# Tuning a minibinder against a fungal phosphatase domain protein

The target is a phosphotyrosine protein phosphatase I domain-containing protein from Pucciniomycotina.

Target sequence: MAKLNVMIVCLGNICRSPLGGAVLAHLIKTRGLSADFDRIESCGTAGYHIGEEPDERSVAVCRKHGVPINSLAQQINPQHFHDFDWILASDKNNLKNLQRIQPPGSRAQVVLFGSFDDQQPIADPYYQRDGFEATYDQILRYCNAFLAHLGYGDAQANL

Starting minibinder sequence: MRYRDLSPEERDRFLDAVADLYEQAVRQGNGALADRYWQAQLRIIAGEDDDEDYAYLQRALRQ

Modelled complex:
């Protein structure tokens, strides 16, 4: 079975999408799913943060929950649509723009991250004092729903 | 007129039209043109464009 590549996208790749990538990668590892996945990455539609570490608030919420986060910001490029099986947009503006720039003939499934659960966007938490815990909880829920969609339902791993 | 002077609806129509130009260039095997459209389009959606990107794409849409 071919390994899956998953890309999570937001605008700047410092708040929402690095958090999404970190949580998804952590769930894959802790549930013993690593044989089925290869690249779990995040990127931005904008390039003004390329090479930067995630926002300190994303790092802090990940640390609080024991989730490693080590990515550096990168910008979406055409090869990503050929190399990734799933491109998960954080909000509806991200989704619309990704669909506009998807190369014809590329295989990536470009969908809203929330489409696996409540069909809601992940709001940009940048200006919200307490928004990063809520964003973490939302992303965790969406990661679980995405894995369940792929056939990896919530395991009763503690049996 | 600059891209940022457009209404949200005008921006959507413009970007949708540019996406069609990009698709046509790829399907025609014109990689250089496709790349030019991709880069200009990406800078515009990222808010990193200059007036030259918008003017270039407007001219391309007229042809």

The site includes a target helix bearing K96, N97, Q99, R100 and I101, the following loop with P103 and P104, and two other stretches, T45 to Y48 and Q75 to F81. The binder's first helix runs past target K96, R100 and the two loop prolines. Its second helix faces target N97, I101 and the region around P78, ending near target Y48.

All structures and mutation effects here come from computation, not measurement. Each mutant is made from the best design so far, called the template, and compared with it.

## 1. D12Q+E48Q

Can you tell whether D12Q+E48Q improves or worsens binding to the target?

Prediction: It worsens it greatly.

In the template, binder D12 on the first helix forms salt bridges with target K96 and R100. Binder E48, in a loop, hydrogen bonds to the backbone of target G47 and Y48. The glutamines remove both negative charges, and the mutant cannot be placed reliably on the target. Neither mutation can be blamed separately.

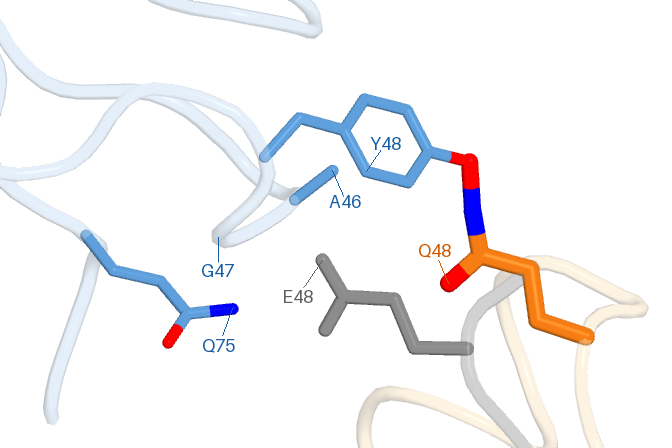
E48Q near target A46, G47, Y48 and Q75, with the old side chain gray, the new one orange and target residues blue. Here and below, any dashes link polar atoms that lie close in one sampled model; the description keeps to bonds found in a majority of the models.

## 2. D12L

Is D12L harmful or helpful to the complex with the target?

Prediction: Very harmful.

Leucine can neither pair with the charges of target K96 and R100 nor hydrogen bond through its side chain. Again no dependable binding arrangement emerges, so a change at binder position 12 alone can undo the modelled complex. A greasy group probably suits this polar spot poorly.

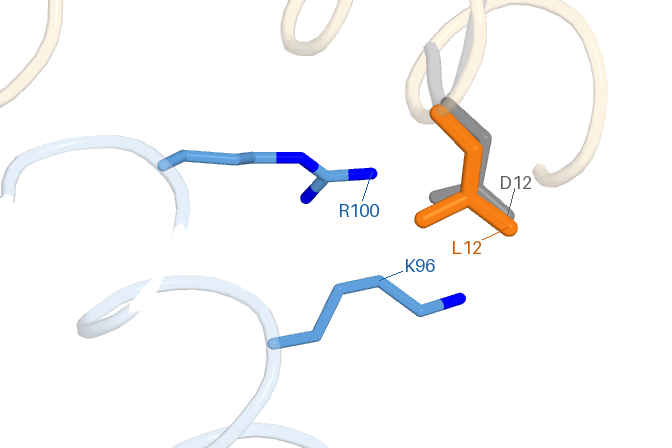
D12L laid onto the template's pose, beside target K96 and R100.

## 3. D16H+A19G

Does D16H+A19G disrupt the binder's association with the target?

Prediction: Yes, association is severely disrupted.

On the binder's first helix, D16 forms a salt bridge with target R100, and A19 rests against the same arginine. Neither replacement keeps a consistent contact. The binder shifts, its Y22, V26 and R27 leaving target P103 and P104, while its R11 approaches the like-charged target R100. Lost charge pairing and glycine's tendency to loosen helices may both contribute.

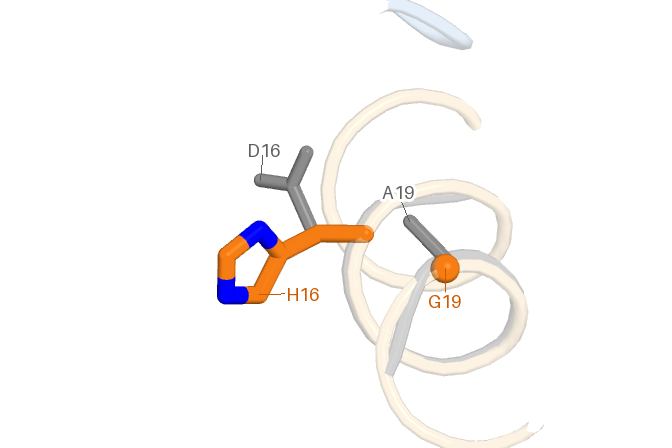
D16H+A19G with the old binder laid onto the new pose, where no target residue is near enough to draw.

## 4. E23K

True or false: E23K would boost the binder's affinity for the target.

Prediction: True, affinity goes up.

Binder E23, on the first helix, only leans on target P104. Lysine keeps that contact, reaches target R100 and hydrogen bonds to the backbone of target Q99. Unlike glutamate, it can donate a hydrogen bond to a carbonyl, which plausibly explains the gain, even though binder E48 loses its bond to target G47. This mutant becomes the template.

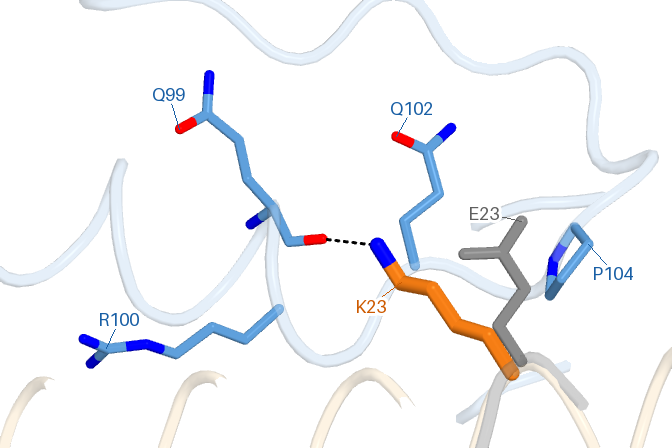
E23K among target Q99, R100, Q102 and P104.

## 5. I45V

Does I45V improve or worsen binding to the target?

Prediction: Neither; it looks neutral.

Valine is one carbon smaller than isoleucine, yet from the second helix it still meets target N97. Binder Q41 loses touch with target I101, and binder A46 loses a backbone hydrogen bond to target Y48, apparently at little cost. The template keeps I45.

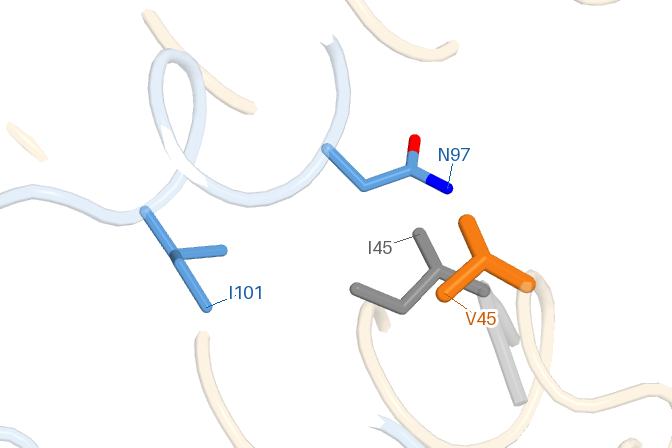
I45V beside target N97 and I101.

## 6. A19S

Is A19S harmful or helpful to the complex?

Prediction: Helpful.

Like alanine, serine at this first-helix position fits against target R100. Its hydroxyl also hydrogen bonds to that residue's backbone. Adding a polar link with very little extra bulk is the likely benefit. A19S joins E23K in the template.

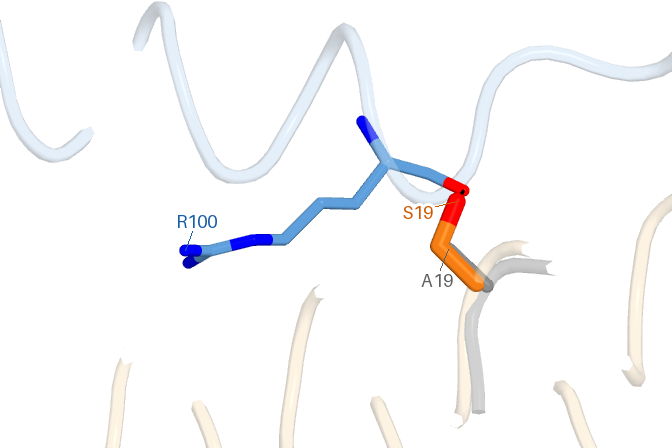
A19S next to target R100.

## 7. W38F

Does W38F disrupt the binder's association with the target?

Prediction: No, association is essentially unaffected.

Binder W38, on the second helix, lies against target N77, P78, F81 and I101. The smaller phenylalanine ring gives up F81 but retains the others, while binder Y22 gains a hydrogen bond to the backbone of target I101. Either aromatic side chain seems able to cover this largely nonpolar patch. W38 stays.

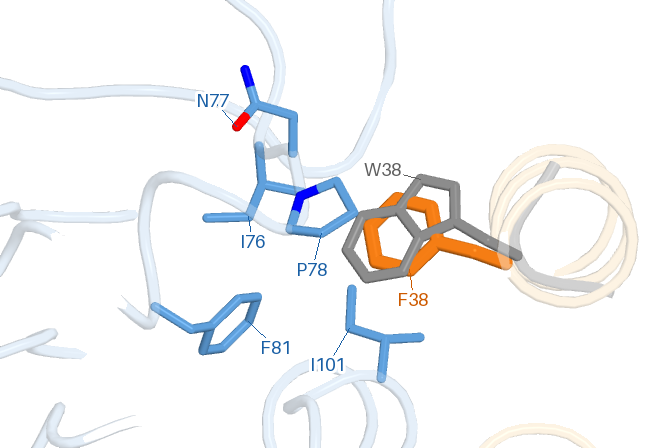
W38F with target I76, N77, P78, F81 and I101.

## 8. D16S

True or false: D16S would boost affinity for the target.

Prediction: False; affinity goes down.

The salt bridge from binder D16 to target R100 disappears, and the short, uncharged serine only grazes the arginine. Because this mutation comes alone, it suggests that aspartate's charge and reach matter at this point on the first helix. The template keeps D16.

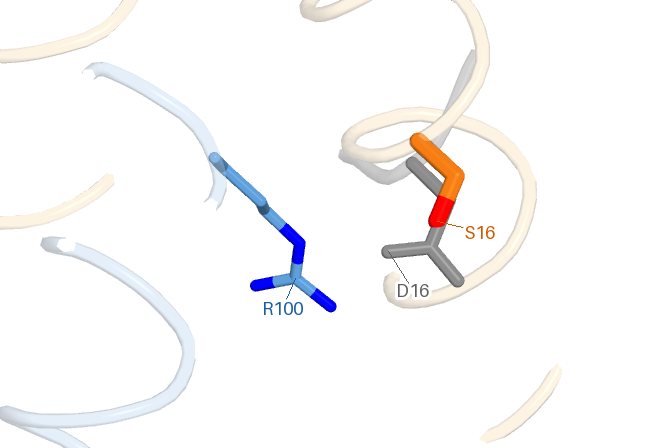
D16S facing target R100.

## 9. W38F+I45Q

Can you tell whether W38F+I45Q improves or worsens binding?

Prediction: Neither; binding looks about the same.

Binder F38 again lets go of target F81, and binder Y22 again bonds to the backbone of target I101. Further along the second helix, glutamine rests on target N97 as isoleucine does. Since W38F alone is also neutral, binder position 45 appears to tolerate a polar side chain. Neither mutation is carried forward.

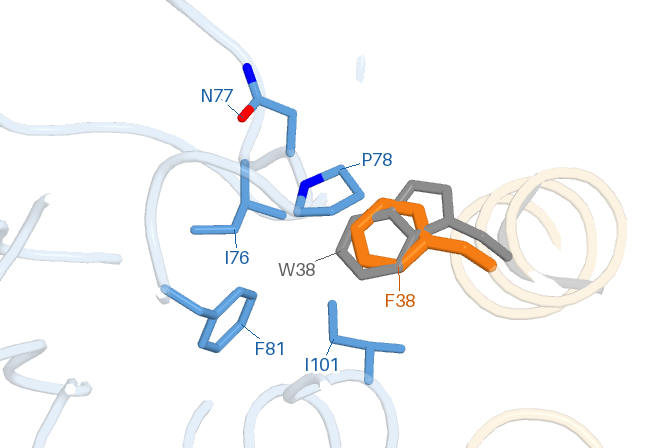
The W38F mutation of this pair, near target I76, N77, P78, F81 and I101.

## 10. L42A

Is L42A harmful or helpful to the complex with the target?

Prediction: Neither; roughly neutral.

Binder L42, on the second helix, touches target Q75, whereas alanine makes no lasting contact. Nearby, binder W38 trades its contact with target F81 for a hydrogen bond to the backbone of target I101. Either the leucine contributes little or the new bond compensates. The template is unchanged.

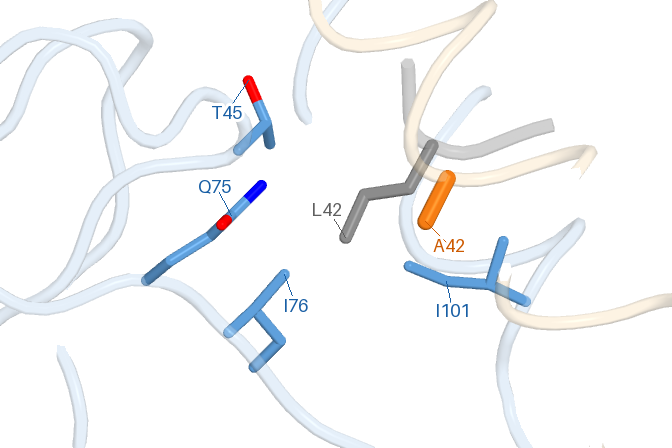
L42A with target T45, Q75, I76 and I101.

## 11. L42F

Does L42F disrupt association with the target?

Prediction: Yes, association is disrupted.

Phenylalanine keeps leucine's contact with target Q75 and extends to target I76 and I101, but the surroundings rearrange. Binder W38 leaves target F81, binder R27 leaves target P104, and binder Y22 exchanges target I101 for P104. The bulky ring may nudge the helices out of their preferred fit, so touching more of the target is no guarantee of a gain. L42 stays.

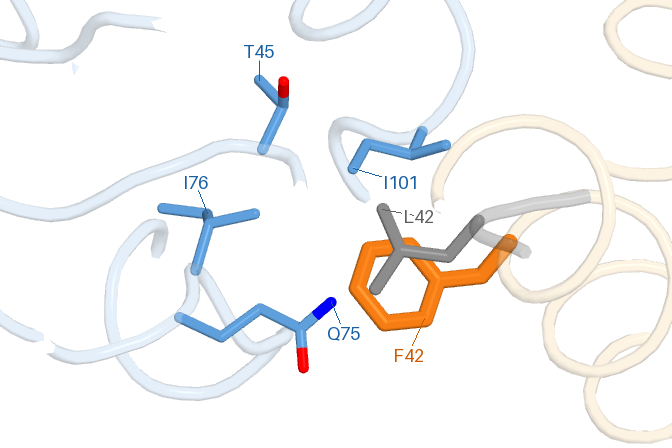
L42F with target T45, Q75, I76 and I101.

## 12. D12S

True or false: D12S would boost the binder's affinity.

Prediction: False; affinity stays level.

Serine gives up the salt bridges to target K96 and R100, but hydrogen bonds to R100 through both side chain and backbone. Negative charge therefore seems dispensable here, at least in this template. The contrast with D12L, made from the starting design, suggests that a well-placed polar contact is what counts. D12 is retained.

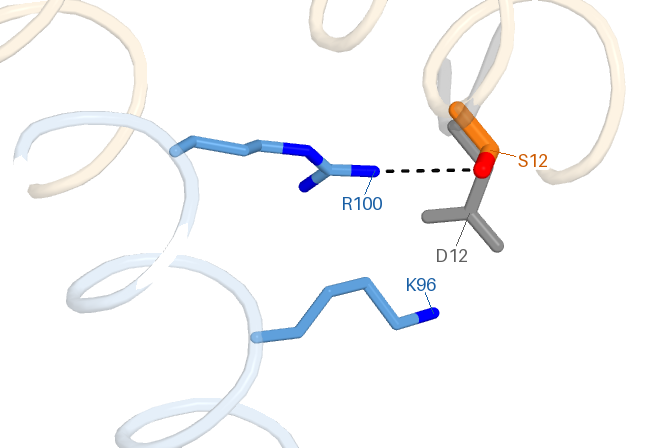
D12S beside target K96 and R100.

## 13. D16T+E48R

Does D16T+E48R improve or worsen binding to the target?

Prediction: It worsens it.

Threonine at binder position 16 loses the salt bridge and hardly reaches target R100. In the binder's loop, arginine leans on target Y48 as glutamate does, despite the reversed charge. The resemblance to D16S points toward the missing salt bridge, although a cost from E48R cannot be excluded. Both mutations are dropped.

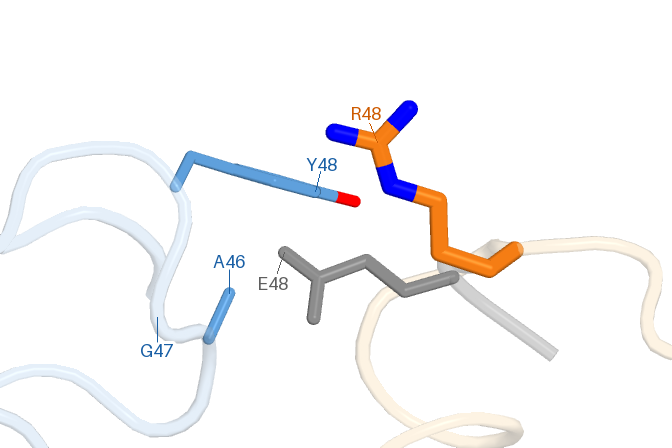
E48R near target A46, G47 and Y48.

## 14. Q41M+I45F

Is Q41M+I45F harmful or helpful to the complex?

Prediction: Helpful.

These positions lie one turn apart on the second helix. Methionine takes over glutamine's contact with target I101, while phenylalanine keeps target N97 and also reaches I101. Binder L42 now touches I101 too, binder Y22 hydrogen bonds to its backbone, and binder A46 settles against target Y48.

A fuller hydrophobic enclosure of target I101 is a reasonable explanation, but each mutation's share is unknown. Both enter the template.

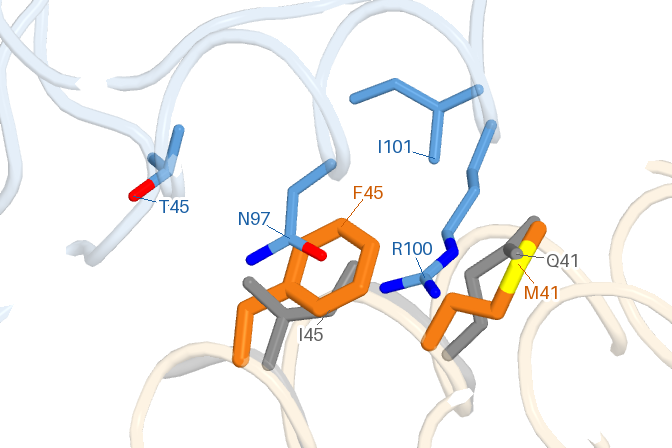
Q41M+I45F with target T45, N97, R100 and I101.

## 15. A46S

Does A46S disrupt the binder's association with the target?

Prediction: No, association is about unchanged.

Binder A46, near the end of the second helix, sits against target A46 and Y48. Serine preserves both contacts, though the backbone hydrogen bond to Y48 is lost and the hydroxyl finds no bonding partner on the target. Either small residue seems to fit, and the template keeps alanine.

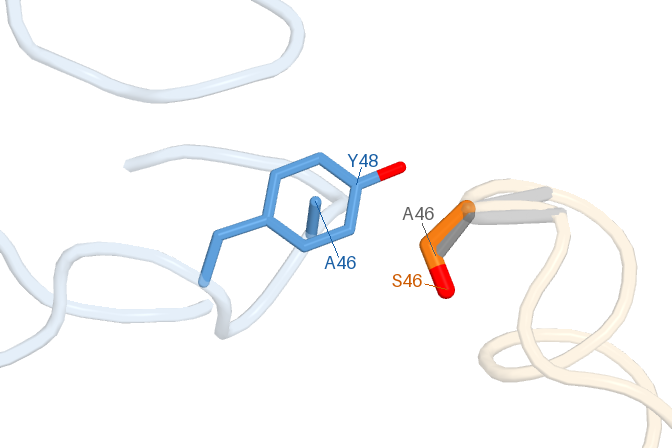
Binder mutation A46S beside target A46 and Y48.

## 16. D12E

True or false: D12E would boost affinity for the target.

Prediction: False; affinity holds steady.

Glutamate reproduces aspartate's salt bridges with target K96 and R100, along with the backbone hydrogen bond to R100. Binder K23 also picks up a contact with that arginine. The long, flexible target side chains can probably accommodate the extra carbon. The template stays as it is.

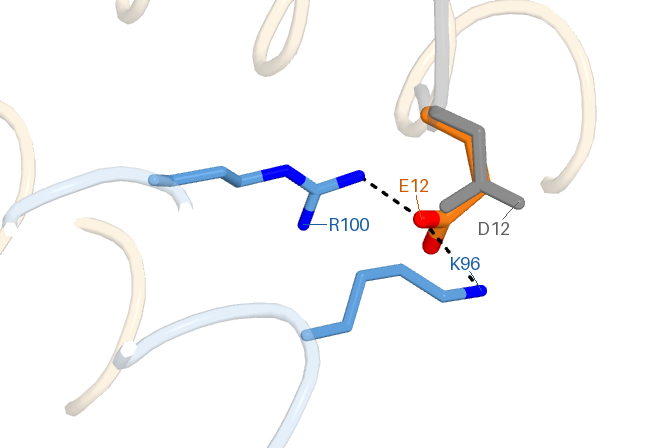
D12E beside target K96 and R100.

## What the predictions favor

The best design carries A19S+E23K+Q41M+I45F and is predicted to bind far better than the starting one, in a confidently modelled arrangement.

Final sequence: MRYRDLSPEERDRFLDAVSDLYKQAVRQGNGALADRYWQAMLRIFAGEDDDEDYAYLQRALRQ

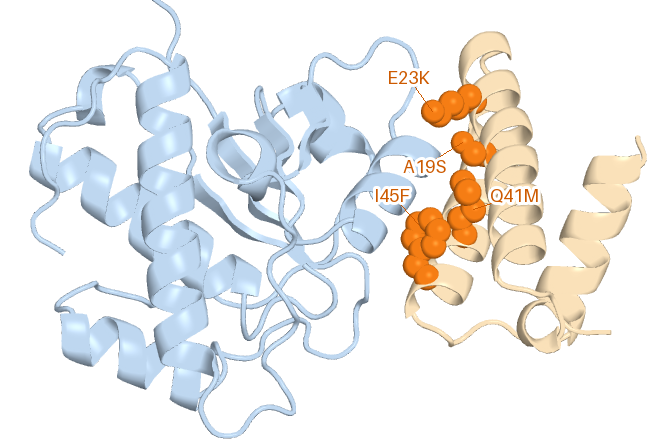
The final complex, with the target pale blue, the binder pale orange and the side chains of A19S+E23K+Q41M+I45F as orange spheres.

On the binder's first helix, the predictions favor polar partners around target R100. Position 16 does best with aspartate. Position 12 accepts aspartate, glutamate or serine, all able to make polar contacts with the arginine. Hydrogen bond donors that reach the target's backbone are also favored: a small serine at 19 and a long lysine at 23. Binder Y22, V26 and R27 cover target P103 and P104, though no mutant tests them directly.

On the second helix, the predictions favor nonpolar side chains around target I101: tryptophan or phenylalanine at 38, methionine at 41 together with phenylalanine at 45, and leucine at 42, where alanine is also tolerated in an earlier template. Alanine or serine suits position 46.

The changes to avoid in the binder are leucine at 12, loss of the acid at 16 and a bulky ring at 42. Glutamine at 12, glycine at 19, and glutamine or arginine at 48 appear only in unfavorable pairs, so they call for caution, though their separate effects are unknown.